# Mutating a nanobody against 4a-hydroxytetrahydrobiopterin dehydratase

The target, 4a-hydroxytetrahydrobiopterin dehydratase: MALDAADAAIAALAGWSRQDEKWMQGSYRFSTFPAAIAFVDRVAEIAEAMNHHPFIAIDYKKVTLRLTTWHAGGLTELDLESARRYNEIYETSIPARG

The starting nanobody, numbered sequentially along its chain: EVQLVESGGGLVQAGESLRLSCAASGSLDKILEMGWYRQPPGKQREGVAAISYTGIPFYAESVKGRFAISKANAKNTVYLQMNSLRPEDTAVYYCKVLGLFPSYWGQGTQVTVSS

The predicted pose of the binder on its target:
Amino acid sequence: MALDAADAAIAALAGWSRQDEKWMQGSYRFSTFPAAIAFVDRVAEIAEAMNHHPFIAIDYKKVTLRLTTWHAGGLTELDLESARRYNEIYETSIPARG
Amino acid sequence: EVQLVESGGGLVQAGESLRLSCAASGSLDKILEMGWYRQPPGKQREGVAAISYTGIPFYAESVKGRFAISKANAKNTVYLQMNSLRPEDTAVYYCKVLGLFPSYWGQGTQVTVSS
């Protein structure tokens, strides 16, 4: 997708920014390490369901997700929809696995 | 078009139980997650429990051990069993379905727990 269209859409995504022509990145902070891990578990479930997987970095209580669409050589609507879903589950206060 | 209908709310005494149900109807694509949220009087909406695509449950710390989430995939229905209810559990409870391209919210059902 065009970079200015990507930038406009990303501007509506709290905590996300375009890193370069091909990648976008979002970061999420948690009060505890188990809460960060629980979030990653929810991200993994969503990524499998969407068949579209972010790079996931865990730095203690901070989770960083990086998205691109490899087959398209850059950003697509699938990256944007993925980021929207990750923001939606972050907005919940559901930090622990049952 | 998707609609969510919550049921099972009501007025109960502290220590009692309630079971909430949320049935999703309409043209549903893949469901990524189903969950329950609540808005206590004068407070912001907060997450209570969620159940993943593969059936993994997640709980807010305040309800862990007292509440149990489950789902019936064939009925597109999520349940919240609420045991050992406390006055601080009083809230409007909302069902949320995280869909593949949009998410959906229910209208809410009132749960009131008296001491």
């Amino acid at each position: 997708m065009a970079l200015d269209a990507a930038d406009a859409a990303i501007a509506a995504l709290a905590g996300w920014s375009r890193q370069d022509e091909k990648w976008m990145q979002g970061s999420y902070r948690f009060s505890t390490f188990p809460a960060a891990i629980a979030f990653v578990d929810r991200v993994a479930e969503i990524a499998e369901a969407m068949n579209h997987h972010p790079f996931i970095a865990i730095d203690y209580k901070k989770v960083t997700l990086r998205l691109t669409t490899w087959h398209a050589g850059g950003l697509t609507e699938l990256d944007l929809e993925s980021a929207r879903r990750y923001n939606e589950i972050y907005e919940t206060s559901i930090p622990a696995r049952g | 078009e998707v609609q969510l209908v919550e049921s099972g709310g009501g007025l109960v005494q502290a220590g009692e139980s309630l079971r909430l149900s949320c049935a999703a109807s309409g043209s549903l694509d893949k469901i990524l997650e189903m969950g329950w949220y609540r808005q206590p009087p004068g407070k912001q909406r907060e997450g209570v429990a969620a159940i993943s695509y593969t059936g993994i449950p997640f709980y807010a710390e305040s309800v862990k051990g007292r509440f149990a989430i489950s789902k019936a995939n064939a009925k597109n229905t999520v349940y919240l069993q609420m045991n050992s209810l406390r006055p601080e559990d009083t809230a409007v409870y909302y069902c949320k379905v995280l869909g593949l391209f949009p998410s959906y919210w229910g209208q809410g059902t009132q749960v009131t727990v008296s001491s």

All structures and binding changes described here are computed predictions, not experimental observations.

## Leu98 to Val

Would you call Leu98 to Val, in the binder's CDR3, beneficial, detrimental or neutral? The prediction is detrimental.

Leucine rests against the target's Ile46, Arg85 and Glu88, whereas valine only grazes the last two. Both side chains are hydrophobic, but valine is a carbon shorter and probably lacks the reach. The starting design stays.

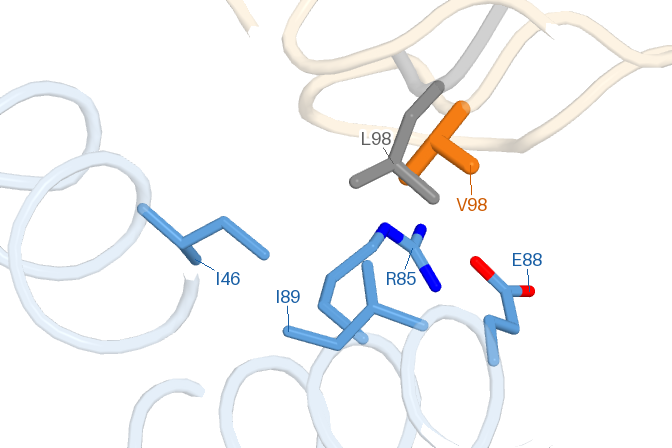
Leu98 to Val near the target's Ile46, Arg85, Glu88 and Ile89, with the old side chain gray, the new one orange and target residues blue. Here and below, any dashes link polar atoms that lie close in one sampled model; the description keeps to bonds found in a majority of the models.

## Ala50 to Tyr and Thr54 to His

True or false: Ala50 to Tyr with Thr54 to His, both in CDR2, makes a weaker binder? True, it is predicted to be far weaker.

Ala50 lightly brushes the target's Arg42 and Ile94, while Thr54 hydrogen-bonds to the target's Glu45. The variant has no reliable modelled placement. Tyrosine may crowd the interface, or histidine may fit poorly beside Glu45, but the two cannot be judged separately. Both are dropped.

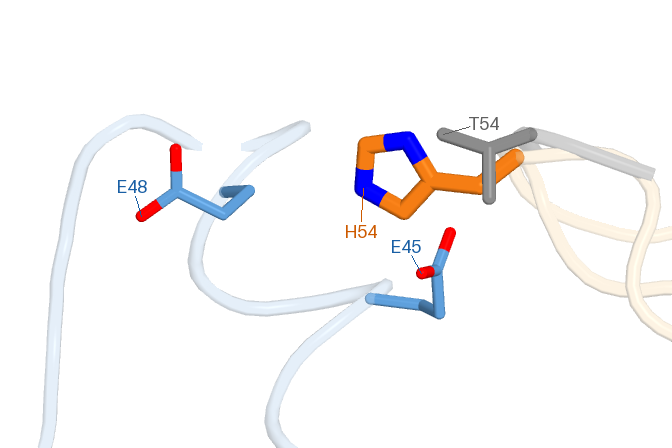
Thr54 to His, overlaid on the earlier design's pose, near the target's Glu45 and Glu48.

## Glu33 to Asp

Is Glu33 to Asp, in CDR1, tolerated without loss of affinity? No, predicted affinity falls sharply.

Glu33 forms a salt bridge with the target's Arg42, and with aspartate no dependable complex emerges. The charge is the same, so the likely problem is length: the shorter side chain may hold it too far from the arginine. Glutamate stays.

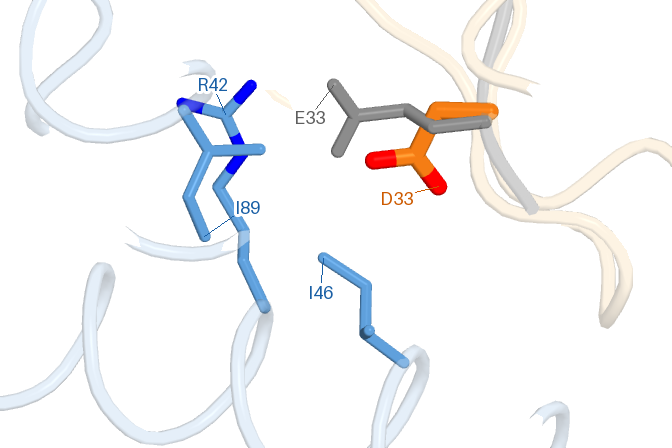
Glu33 to Asp, overlaid on the earlier design's pose, near the target's Arg42, Ile46 and Ile89.

## Leu100 to Ile

Is Leu100 to Ile, in CDR3, helpful, harmful or neutral? It is neutral, with about the same predicted binding.

Isoleucine gives up leucine's contact with the target's Met50 but keeps the backbone hydrogen bond to the target's Arg85. Elsewhere, the binder's Gly47 gains a backbone-to-backbone hydrogen bond with the target's Thr92. These changes may offset each other, or the Met50 contact may matter little. Leucine is retained.

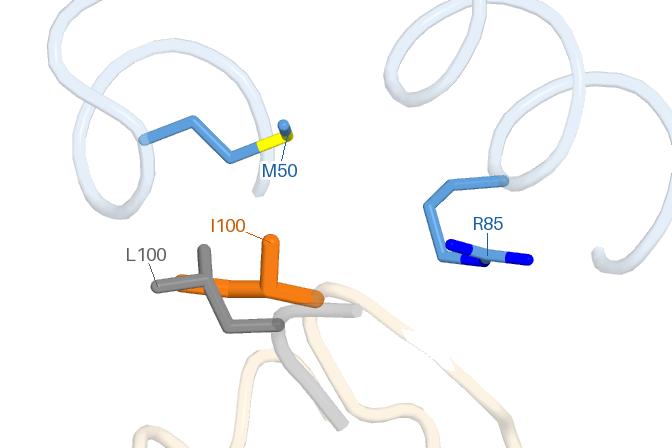
Leu100 to Ile beside the target's Met50 and Arg85.

## Glu33 to Leu and Phe58 to Asn

True or false: combining Glu33 to Leu in CDR1 with Phe58 to Asn in CDR2 weakens binding? True, and the computed loss is large.

The variant cannot be placed on the target with confidence. Leucine has no charge to pair with the target's Arg42, and asparagine lacks the broad ring that Phe58 lays against the target's Asp41, Arg42 and Arg97. Either loss could be responsible, and neither mutation is kept.

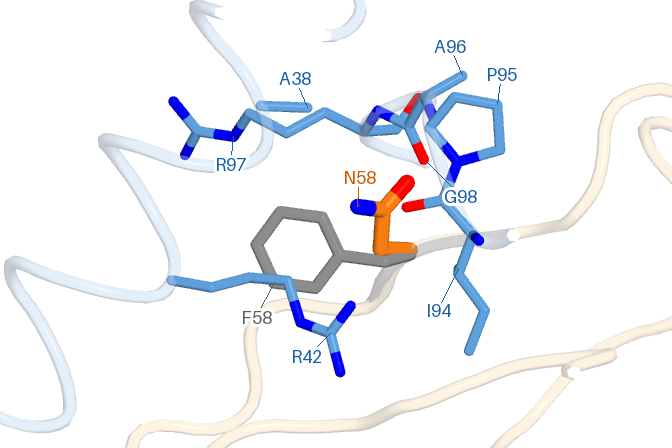
Phe58 to Asn, overlaid on the earlier design's pose, near the target's Ala38, Arg42 and Ile94 through Gly98.

## Phe58 to Pro

Can the binder take Phe58 to Pro alone without losing affinity? No, it is expected to bind far more weakly.

The modelled binding arrangement is again uncertain. Proline removes the aromatic surface that meets the target's Asp41, Arg42 and Arg97, and it also constrains the backbone, so both packing and CDR2 shape may suffer. The starting design remains the best so far.

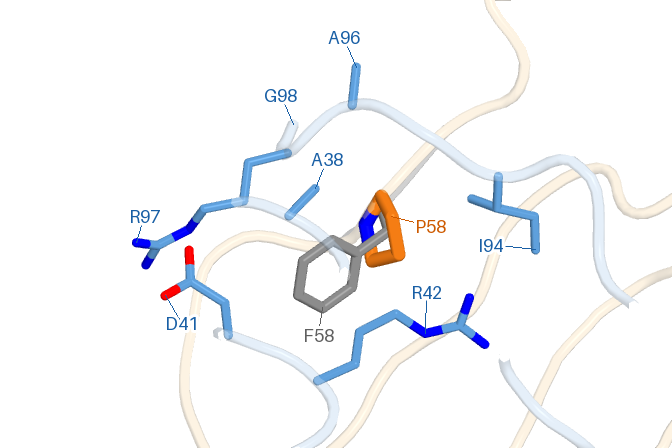
Phe58 to Pro, overlaid on the earlier design's pose, near the target's Ala38, Asp41, Arg42, Ile94 and Arg97.

## Ile56 to Lys

Which label fits Ile56 to Lys in CDR2: beneficial, detrimental or neutral? Beneficial, according to the prediction.

Isoleucine leans on the target's Arg97. Lysine instead forms a salt bridge with the target's Asp41 and lies along Glu45, acidic neighbors on a helix that suit a long, positive side chain.

The binder's Phe58 also trades the target's Arg97 for Glu45, and its Gly47 gains the backbone bond to Thr92. The binder's Pro57 and Tyr59 lose backbone bonds to Gly98 and Ala96 in the target's tail, so the helix appears to be the more valuable partner. This variant becomes the best design so far.

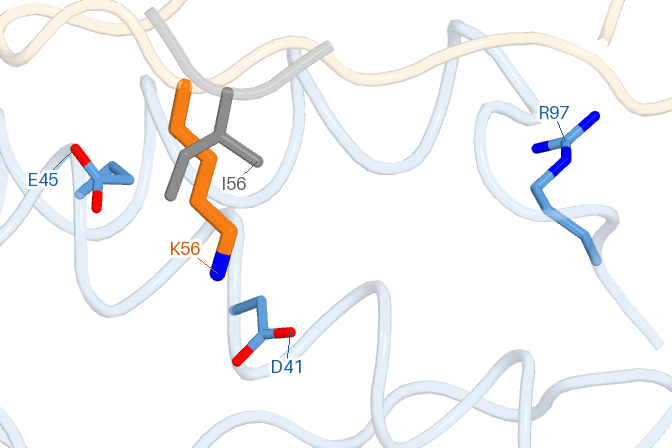
Ile56 to Lys with the target's Asp41, Glu45 and Arg97.

## Thr54 to Gly and Pro102 to Ala

True or false: Thr54 to Gly in CDR2, with Pro102 to Ala in CDR3, makes a weaker binder? False, it is predicted to be stronger.

Glycine loses threonine's hydrogen bond to the target's Glu45, and alanine, like proline, only skims the target's Arg85. The binder's Leu32 gains contact with the target's Ile46, while its Gly99 loses a backbone bond to Arg85.

These contacts do not readily explain the gain. Freer loops might settle better, but neither mutation can be credited alone. Both join Lys56 in the best design so far.

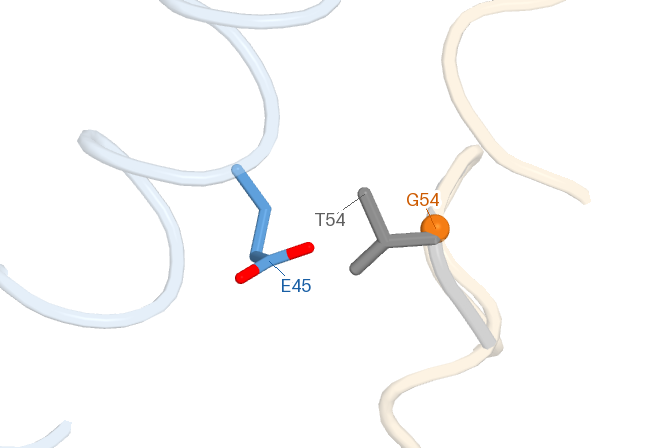
Thr54 to Gly beside the target's Glu45.

## Ser52 to Lys

Is affinity preserved when Ser52, in CDR2, becomes Lys? No, the prediction is a severe loss.

Serine sits against the target's Glu45 and hydrogen-bonds to it. Lysine would complement that charge, yet the variant yields no trustworthy placement. There is probably too little room for a long side chain here, so serine stays.

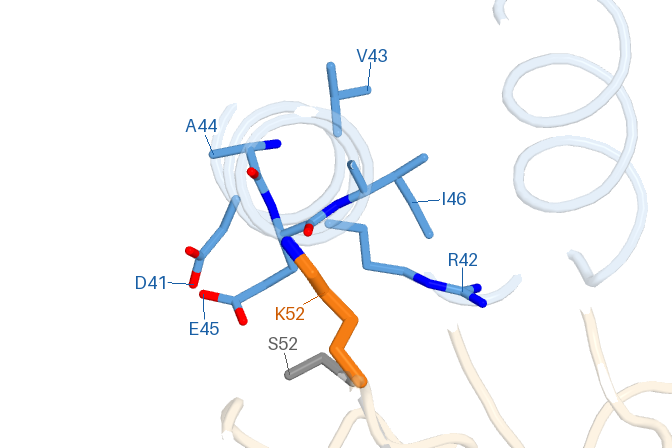
Ser52 to Lys, overlaid on the earlier design's pose, near the target's Asp41 through Ile46.

## Leu98 to Gln

Does Leu98 to Gln, in CDR3, help, hurt or make no difference? It hurts predicted binding.

Leucine now touches the target's Arg85 and Glu88. Glutamine keeps only Arg85, and the binder's Leu32 loses the target's Ile46. Glutamine is long enough but polar, so together with the valine result this suggests a need for both reach and hydrophobicity. Leucine stays.

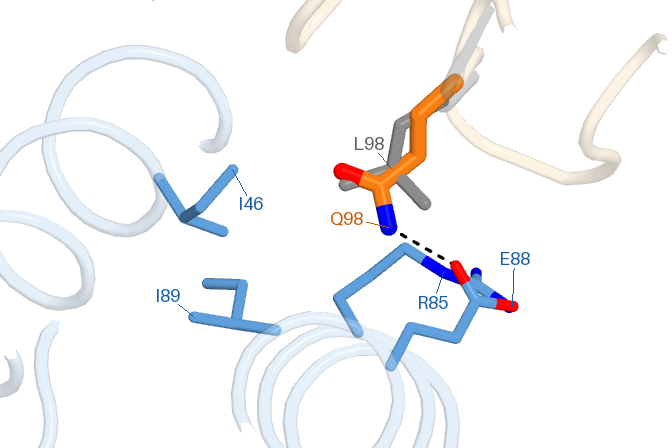
Leu98 to Gln near the target's Ile46, Arg85, Glu88 and Ile89.

## Lys96 to Arg

True or false: Lys96 to Arg, in CDR3, weakens the binder? False, computed binding becomes stronger.

Both residues form a salt bridge with the target's Glu88, and the binder's Gly99 now regains its backbone bond to the target's Arg85. Arginine's flat, charged tip may meet the glutamate with better geometry and help seat the loop. Arg96 is carried forward.

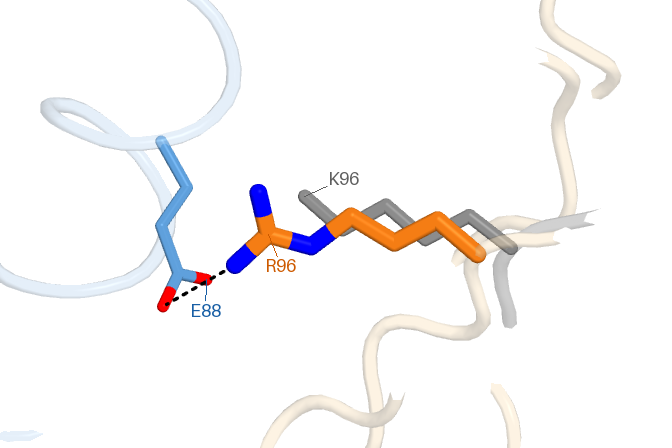
Lys96 to Arg with the target's Glu88.

## Ser52 to Gly and Ala102 to Val

Are Ser52 to Gly in CDR2 and Ala102 to Val in CDR3 tolerated together? No, predicted affinity is lost.

Glycine removes serine's hydrogen bond and close fit to the target's Glu45, although the backbones of the binder's Tyr53 and Gly54 now bond to that glutamate. Valine, like alanine, scarcely meets the target's Arg85. The missing serine is a plausible cause, but valine may contribute. Neither mutation is adopted.

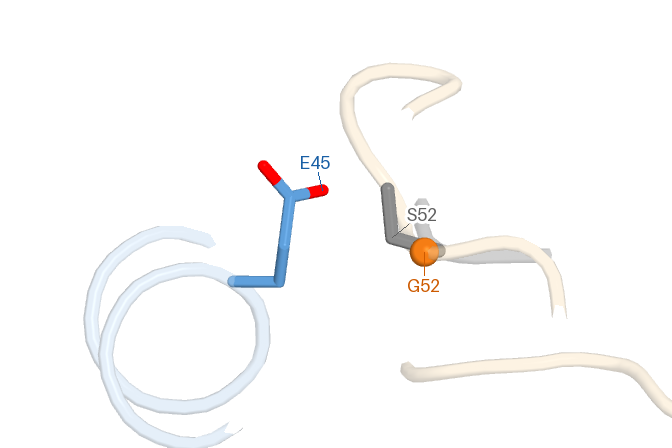
Ser52 to Gly beside the target's Glu45.

## Phe58 to Leu and Leu98 to Tyr

Is Phe58 to Leu in CDR2, paired with Leu98 to Tyr in CDR3, beneficial, detrimental or neutral? It is predicted to be strongly detrimental.

Beforehand, Phe58 covers the target's Asp41, Arg42 and Glu45, and Leu98 meets the target's Arg85. Afterward, there is no credible modelled complex. Leucine may be too small to replace the ring, or tyrosine too bulky for its site. Both are discarded.

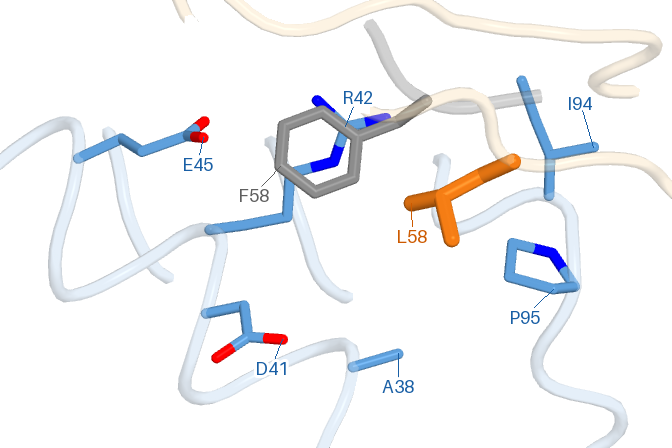
Phe58 to Leu, overlaid on the earlier design's pose, near the target's Ala38, Asp41, Arg42, Glu45, Ile94 and Pro95.

## Leu100 to Arg

True or false: Leu100 to Arg, in CDR3, gives a weaker binder? True, modelled binding weakens.

Arginine keeps the backbone bond to the target's Arg85 and loses contact with Met50. Isoleucine loses that contact too, at no overall cost, so the likelier problem is a positive charge near Arg85 and the hydrophobic Met50 and Leu78 of the target. Leucine stays.

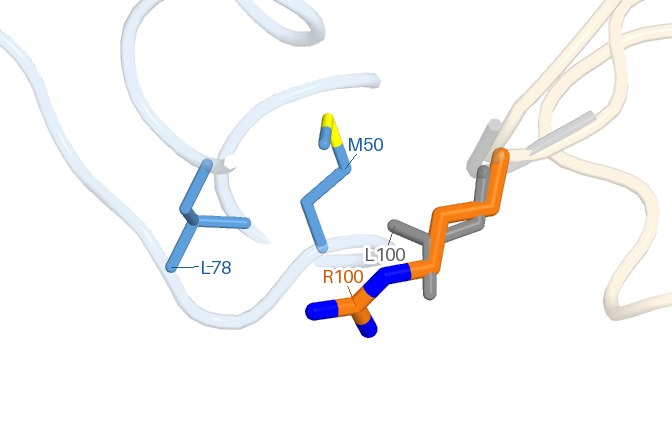
Leu100 to Arg near the target's Met50 and Leu78.

## Lys56 to Thr and Ala102 to Ser

Does affinity hold with Lys56 to Thr in CDR2 and Ala102 to Ser in CDR3? No, it is expected to drop.

Threonine stays against the target's Glu45 and hydrogen-bonds to it, but the salt bridge to the target's Asp41 disappears. Serine remains as peripheral to the target's Arg85 as alanine. The lost charge pair fits the earlier gain from lysine, though serine's share is unknown. Neither mutation is kept.

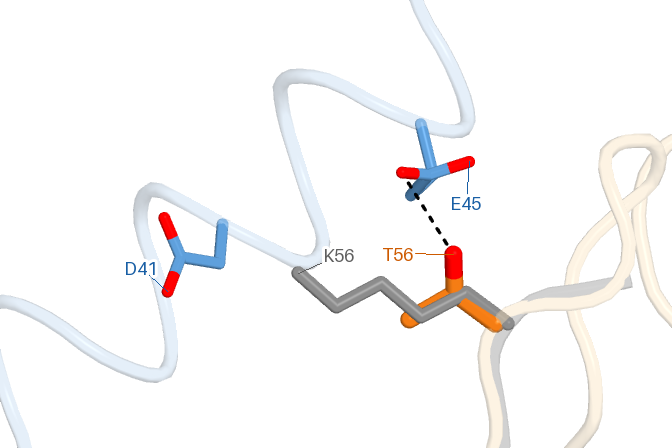
Lys56 to Thr with the target's Asp41 and Glu45.

## Leu32 to Phe

How would you label Leu32 to Phe in CDR1: beneficial, detrimental or neutral? Detrimental, by a wide predicted margin.

Leucine nestles against the target's Ala49, Met50 and Arg85. Phenylalanine keeps Arg85 but exchanges the others for Ile46. The binder's Gly54 gains a backbone bond to the target's Glu45, but its Gly47, Tyr53 and Lys56 lose their respective contacts with Thr92, Ala49 and Glu45. Such scattered losses suggest that the larger ring shifts the whole binder. Leucine stays.

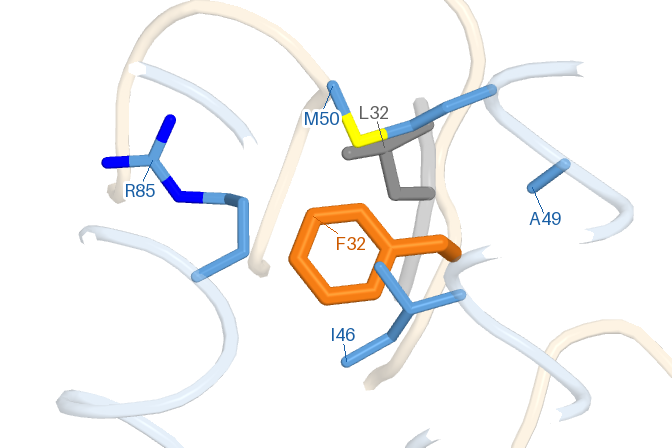
Leu32 to Phe among the target's Ile46, Ala49, Met50 and Arg85.

## What the predictions favor

The best design overall combines Thr54 to Gly, Ile56 to Lys, Lys96 to Arg and Pro102 to Ala. It is predicted to bind far better than the starting nanobody, with a confidently modelled interface.

Its sequence: EVQLVESGGGLVQAGESLRLSCAASGSLDKILEMGWYRQPPGKQREGVAAISYGGKPFYAESVKGRFAISKANAKNTVYLQMNSLRPEDTAVYYCRVLGLFASYWGQGTQVTVSS

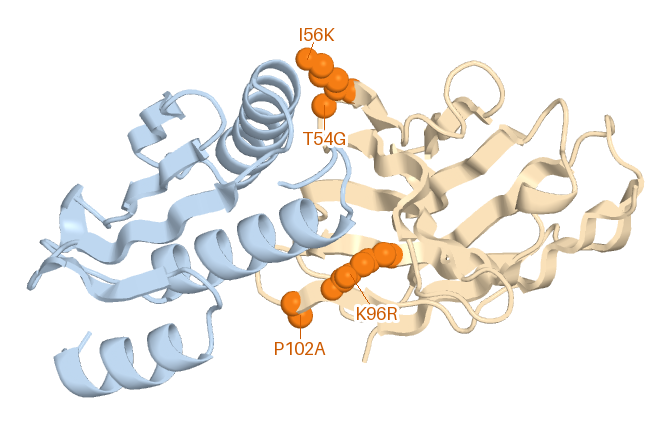
The final complex, with the target pale blue, the binder pale orange and side chains that differ from the start as orange spheres.

The predictions favor a binder that meets the target's charged helices with opposite charges of sufficient reach: Glu33 for the target's Arg42, Lys56 for Asp41 and Arg96 for Glu88. The target's Glu45 is best served by a small hydrogen-bonding residue at binder position 52, where serine is preferred.

Between these pairs, the predictions favor closely fitted hydrophobic side chains. The binder's Phe58 spans the target's Asp41, Arg42 and Glu45, its Leu32 meets Ala49, Met50 and Arg85, and its Leu98 also lies against Arg85. Binder position 100 accepts leucine or isoleucine, and its backbone, like that of Gly99, bonds to the target's Arg85. Gly54 and Ala102 are favored as a pair, with their separate roles unresolved.

On the binder, the predictions argue against shortening Glu33, replacing the ring of Phe58, adding bulk at 32 or 52, putting a shorter or polar residue at 98, and placing a positive charge at 100.